Student: What is the starting design, and how does it sit on its target?

Tutor: It is a 91-residue minibinder against a bacterial DUF6538 domain-containing protein.

Target: MSKMGRLVRGGNVYYHRASIPADIKDSYPKSEKTFSLKTRDYREAVKLVRVAAVEVDLKFEEHRRKIAGQRLVQQARAVVEAEQRATKT

Starting binder: SLKLKKKKIKKKIKEVLEEYGLLEYFTIEDKEDSITLSYGEDIHIYVYQDEDDKVVVGLSMPLDGDEEPPDDDIYKLNADIERAVYKVLNQ

The predicted pose of the binder on its target:
């Protein structure tokens, strides 16, 4: 969990706000995941932001797994290409 | 418009903090599309754009139901910073 909380009060409305982790940040158009919880009630906002945080973190983790899989495929192809070059020499 | 006026916005924010005598106690972190003002570990004020690209000056809030919200003085500081930011945006 970030030391900076995810719940932000802007004007009279509450928001989810989180920095996008550095390892996946380049895949996003903004550096933070922010959106209105569409409530002016603090106790409701606390409940909503906890749900939002879990959902946001699950999407971040899904994206990480996709990037990791793409790297593994690229690494596997590089090994095959190096082996093919070595057998031709 | 936050990126276009960020330098002016930061200058106005610093003026508000100086009026409170708090400038030297705040850390101002500048990101590509936002500004974060930090007073210790507990108080953060964020300047960012929401999903509709509206500039928001937001105060961090506790998540625990038993924690008290920030003092009224912190809400007042946040409101003064918000006013200063919007003055720059409306120029």
């Amino acid at each position: 969990m970030s030391k900076m909380g995810r719940l932000v009060r802007g004007g009279n409305v509450y928001y989810h706000r989180a920095s996008i982790p550095a390892d996946i940040k380049d895949s996003y158009p903004k550096s933070e995941k922010t959106f209105s919880l569409k409530t002016r009630d603090y106790r409701e906002a606390v409940k909503l932001v906890r749900v939002a945080a879990v959902e946001v973190d699950l999407k971040f983790e899904e994206h990480r797994r996709k990037i990791a899989g793409q790297r593994l495929v690229q690494q596997a192809r590089a090994v095959v290409e190096a082996e093919q070059r070595a057998t031709k020499t | 418009s936050l990126k276009l006026k960020k330098k002016k916005i930061k200058k106005k924010i610093k003026e508000v903090l100086e009026e409170y005598g708090l400038l030297e106690y705040f850390t101002i972190e500048d990101k590509e599309d936002s500004i974060t003002l930090s007073y210790g570990e507990d108080i953060h004020i964020y300047v960012y754009q929401d999903e509709d690209d509206k500039v928001v000056v937001g105060l961090s809030m506790p998540l625990d139901g038993d924690e008290e919200p920030p003092d009224d003085d912190i809400y007042k500081l946040n409101a003064d910073i918000e006013r200063a930011v919007y003055k720059v945006l409306n120029q």

The binder's fourth strand and the following loop run along a target strand, with binder L59 and M61 making backbone hydrogen bonds to target R9 and L7. Binder Y46 and Y48 rest against target R17, while binder K31 and D53 form salt bridges with target E32 and K30. Every structure here is modelled, and each verdict on binding is computed rather than measured.

Student: What do the loop substitutions E51→F and L63→M do?

Tutor: The variant holds level in silico and is not kept. F51 trades contacts with target F35 and S36 for K33, while M63 adds target G5, R6 and V49. A wider footprint brings no net gain.

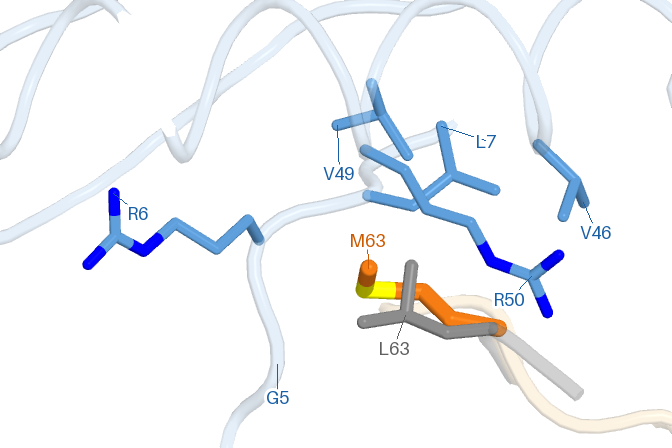
L63→M beside target R6, L7, V49 and R50, with the old side chain gray, the new one orange and target residues blue. Throughout, dashed lines are the polar contacts of just the one model drawn; the text follows the consensus of the predictions, so the two can differ.

Student: And E51→D with Y75→E, in the second helix?

Tutor: This pair is predicted to boost binding and becomes the working design. Y75 only leaned on target R9, whereas E75 forms a salt bridge with it. D51 keeps target F35 but loses the hydrogen bond to S36. Charge pairing is a plausible cause, though neither substitution is isolated.

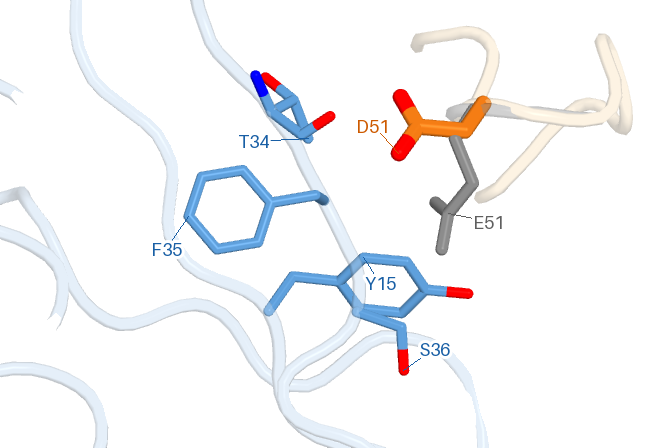
E51→D near target T34, F35 and S36.

Student: What about V57→T in the fourth strand, with E75→Y?

Tutor: It underperforms badly in silico, with no reliable placement. V57 only grazed target R9, G10 and G11. Tyrosine cannot make the R9 salt bridge, but the starting design docked with Y75, so the polar threonine may contribute too.

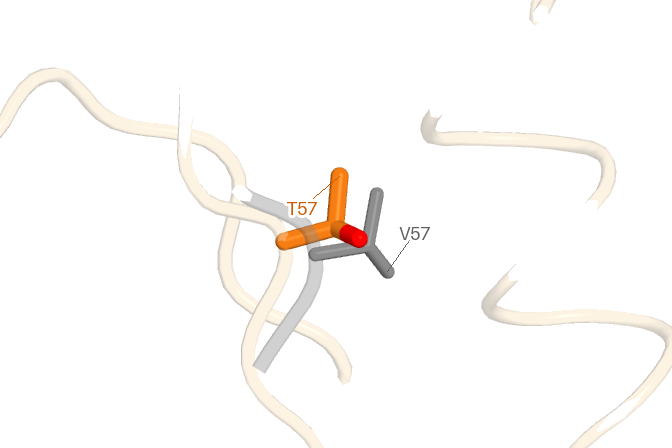
V57→T, with no target residue close enough to draw.

Student: L59→F and P62→S?

Tutor: They are predicted to diminish binding. Both keep their backbone hydrogen bonds, to target R9 and Y42 respectively, and F59 also leans on R9. However, binder Y48 and D50 lose target Y15, suggesting a shifted fit.

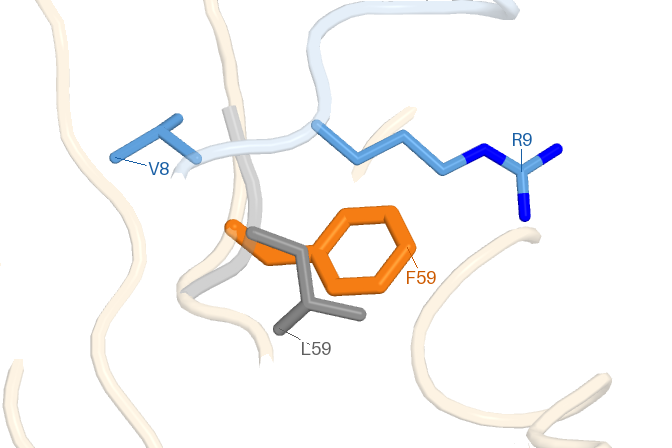
L59→F beside target V8 and R9.

Student: How do Q49→S and D50→R fare in the third strand?

Tutor: The variant underperforms in silico, and its docking is uncertain. Q49 brushed target K30, and D50 lay against target Y15. Arginine may be unwelcome on this lysine- and arginine-rich surface, but the two effects cannot be separated.

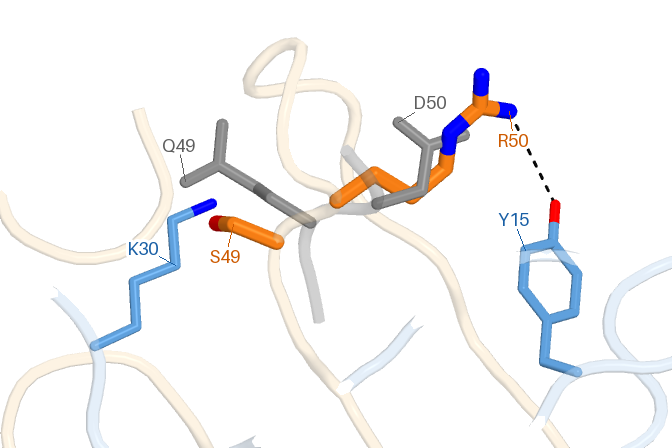
D50→R and Q49→S near target Y15 and K30.

Student: Y46→F together with G58→D?

Tutor: These are predicted to diminish binding sharply, leaving no trustworthy arrangement. Phenylalanine lacks the hydroxyl with which Y46 can hydrogen-bond to target R17. Aspartate adds bulk and charge where glycine skimmed target V8, R9 and G10. Either could be responsible.

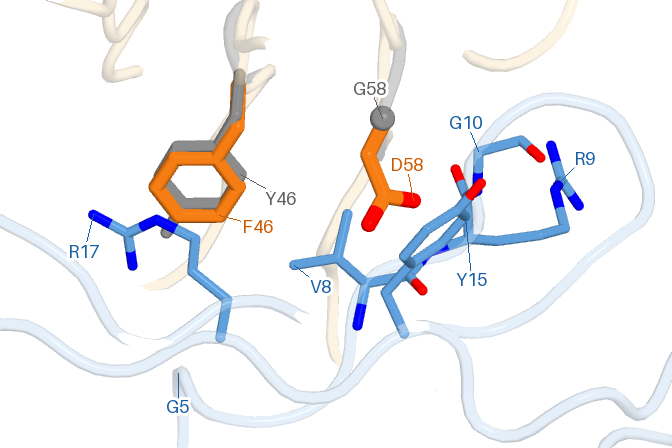
Y46→F and G58→D, laid onto the earlier design's pose, near target V8, R9, G10 and R17.

Student: What of E82→D and K87→E in the second helix?

Tutor: Predicted binding is essentially unchanged, so they are dropped. E82 only brushed target G11, and neither new residue makes a lasting contact, which probably explains the indifference.

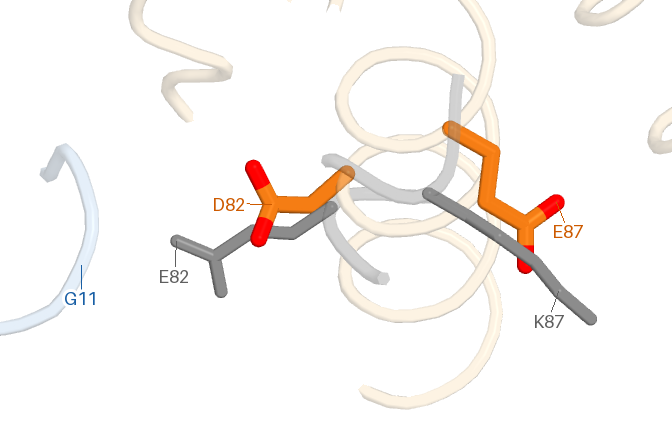
E82→D and K87→E, with target G11.

Student: L63→K alone?

Tutor: It underperforms in silico. The backbone bond to target R50 survives, but lysine leaves target L7 for S2, K3 and G5, and binder G65 loses its bond to target Y42. Losing the L7 contact, or adding positive charge near target arginines, may outweigh the new bonds.

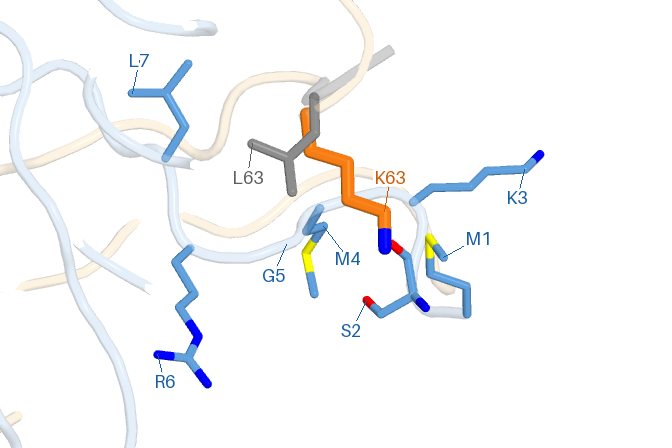
L63→K with target S2, K3, G5 and L7.

Student: And L63→Y with K31→M in the first strand?

Tutor: That is a draw in silico, and the working design stands. Y63 retains target L7 and adds G5, R6, V46 and V49. M31 gives up the hydrogen bond to target S19 and the salt bridge with E32. A gain and a loss may cancel.

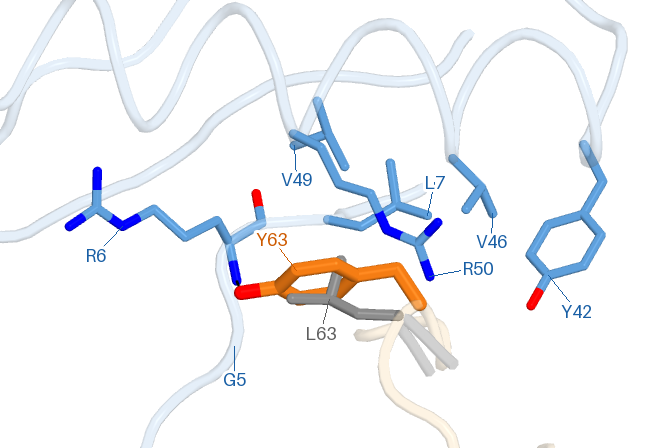
L63→Y among target R6, L7, V46 and V49.

Student: What does L59→M do by itself?

Tutor: It is predicted to diminish binding, and the complex becomes uncertain. L59 bonded to target R9 through its backbone, so contacts don't explain this. Perhaps leucine's shape helps hold the binder strand in position.

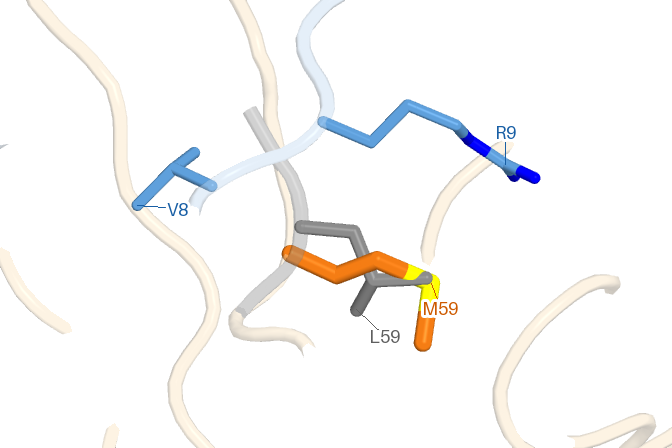
L59→M beside target V8 and R9.

Student: P62→R?

Tutor: This variant underperforms in silico. The backbone bond to target Y42 persists, while binder K31 loses target S19 and binder D51 loses target F35. As with serine, the loop may miss proline's rigidity.

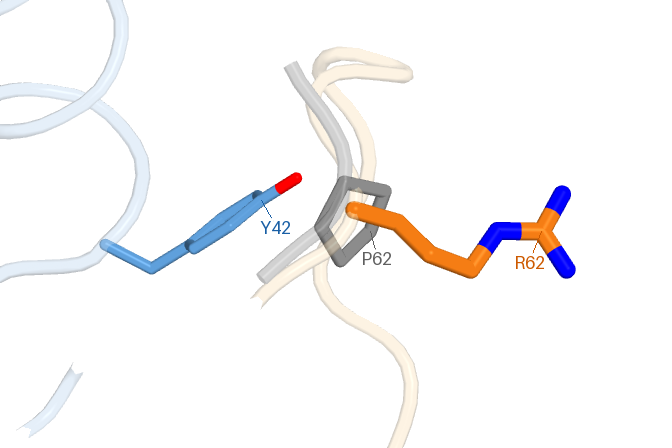
P62→R next to target Y42.

Student: How about V57→Q with G58→D?

Tutor: They underperform heavily in silico, with no dependable docking. Both original residues lightly touched the target around R9 and G10. G58→D now features in two large setbacks, suggesting little room there, although its companion substitutions could be harmful too.

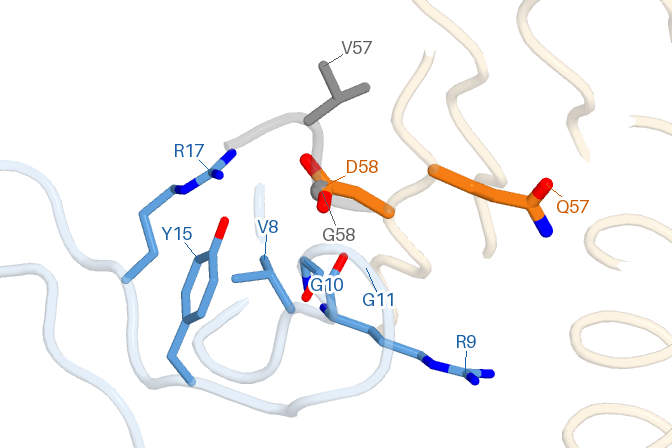
G58→D and V57→Q near target V8, R9, G10 and G11.

Student: And P62→Y?

Tutor: Tyrosine is predicted to diminish binding severely, and no clear pose remains to show the bond to target Y42. All three replacements remove proline's backbone constraint, and the bulky ring may be an extra burden.

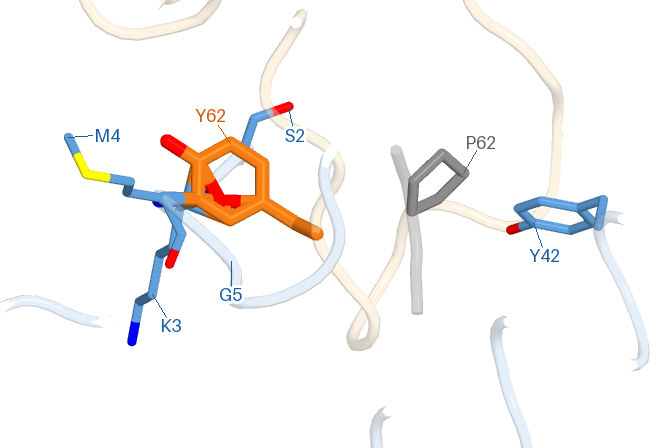
P62→Y near target K3, M4 and Y42.

Student: S34→W, in the second strand?

Tutor: It underperforms in silico and finds no settled position. Serine made only glancing contact with target E32, and tryptophan may simply be too large for the space.

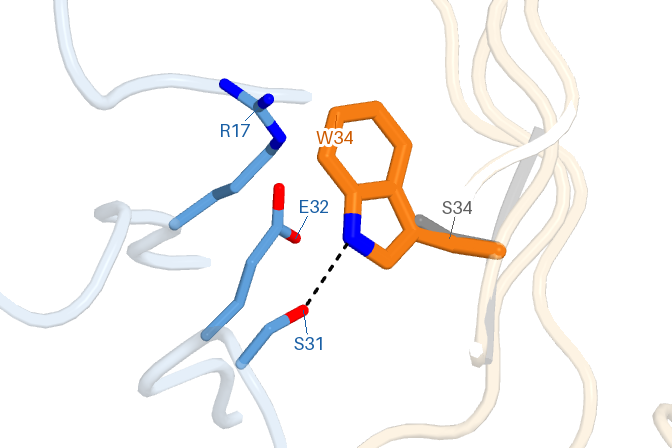
S34→W near target R17, S31 and E32.

Student: T27→E, in the first strand?

Tutor: The prediction is about even, and it is not adopted. Neither residue steadily touches the target, so the added charge seems to have no partner.

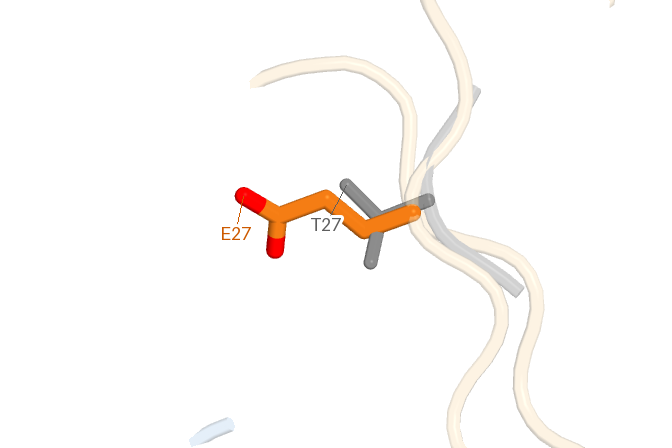
T27→E, with no target residue within drawing range.

Student: What happens with Y46→W and L59→D?

Tutor: Together they are predicted to diminish binding. W46 keeps target V8 and R17, adds T34, and hydrogen-bonds to E32 instead of R17. D59 gains a salt bridge with target R9. Yet binder K31 loses its bonds to target S19 and E32. That disruption, or losing leucine again, may outweigh the gains.

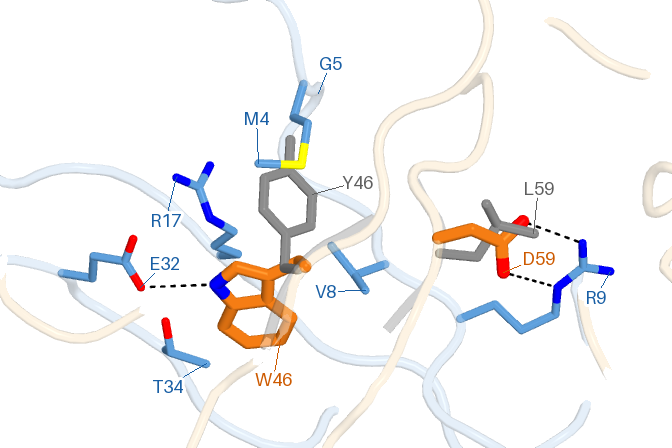
Y46→W and L59→D with target V8, R9, R17, E32 and T34.

Student: Y48→V, in the third strand?

Tutor: It strongly outperforms the working design in silico and replaces it. Tyrosine lay against target V8, Y15 and T34, whereas valine meets E32 and T34. Binder K31 gains target S31 and no longer sits near the like-charged R17, while binder Q49 and D50 settle against target K30 and T34. The smaller, strand-favoring side chain probably lets the sheet seat better.

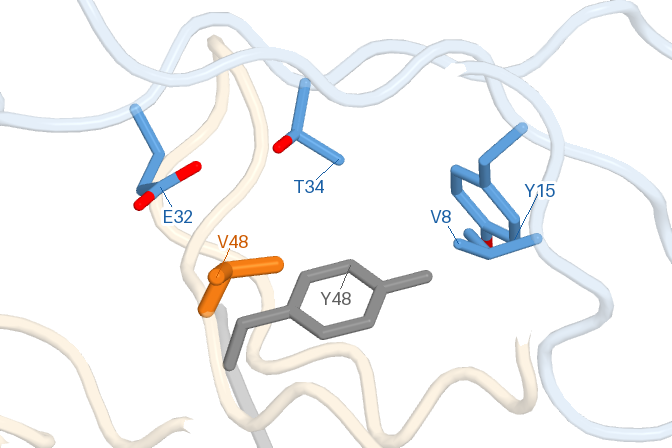
Y48→V with target V8, Y15, E32 and T34.

Student: L63→D and D64→N, in the loop?

Tutor: Predicted binding hardly moves, so they are left out. D63 preserves both the target L7 contact and the backbone bond to R50, and position 64 stays marginal. Position 63 apparently need not be hydrophobic.

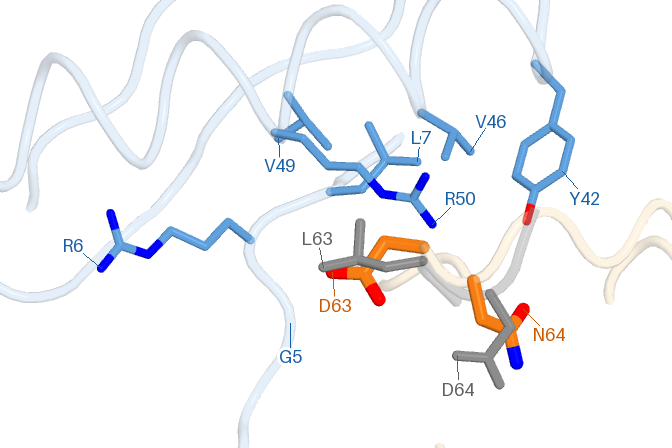
L63→D and D64→N near target L7, Y42 and R50.

Student: And V48→L with M61→Q?

Tutor: They tie with the working design in silico and are not carried forward. L48 keeps target E32 and T34 and adds R17. Q61 preserves methionine's backbone bond to target L7 and its contacts with R9 and Y14, adding V8. Both seem to fill much the same roles as before.

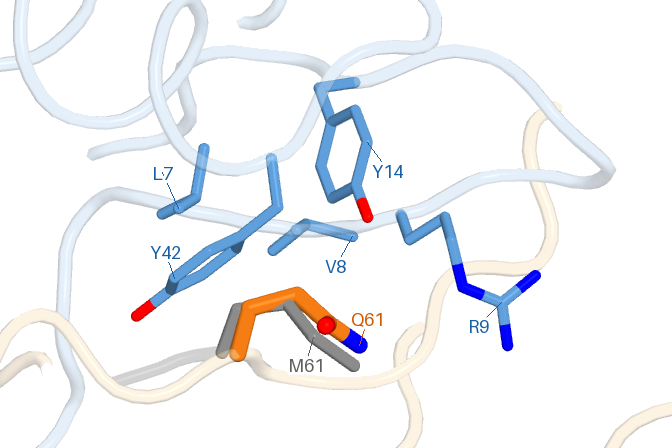
M61→Q with target L7, V8, R9 and Y14.

Student: Which design comes out best overall?

Tutor: The one carrying Y48→V, E51→D and Y75→E, which far outperforms the start in silico and has a confidently modelled interface.

Final binder: SLKLKKKKIKKKIKEVLEEYGLLEYFTIEDKEDSITLSYGEDIHIYVVQDDDDKVVVGLSMPLDGDEEPPDDDIEKLNADIERAVYKVLNQ

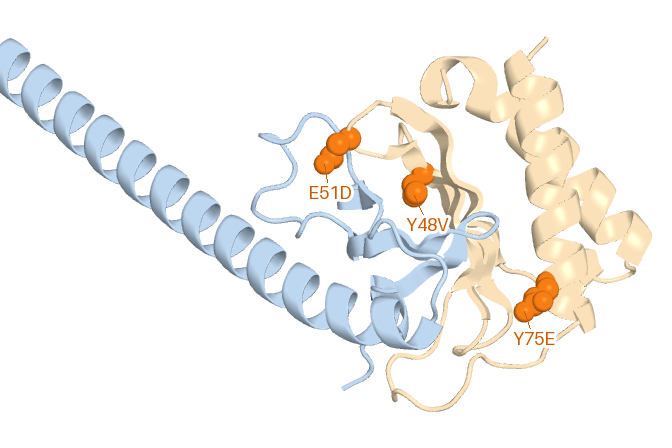
The final complex, with the target pale blue, the binder pale orange and the substituted side chains as orange spheres.

Student: So what does this target want from a binder?

Tutor: The predictions favor backbone pairing from binder positions 59 and 61 to target R9 and L7, supported by V57, G58, L59 and P62. They favor acidic partners for the target's basic residues: binder E68 and E75 for R9, D51 for K33, and D53 for K30. On the binder's sheet, they favor an aliphatic residue at 48, with Y46 against target V8 and R17, V56 against target Y15, and K31 paired with target E32.

Position 63 appears flexible in the variants that retain contact with target L7. The predictions argue against lysine there, tryptophan at 34, and replacing L59 or P62. With less certainty, because the substitutions came in pairs, they also disfavor aspartate at 58, polar residues at 57 and arginine at 50. Extra contacts alone are not expected to strengthen binding, and the largest computed gain comes from a smaller side chain.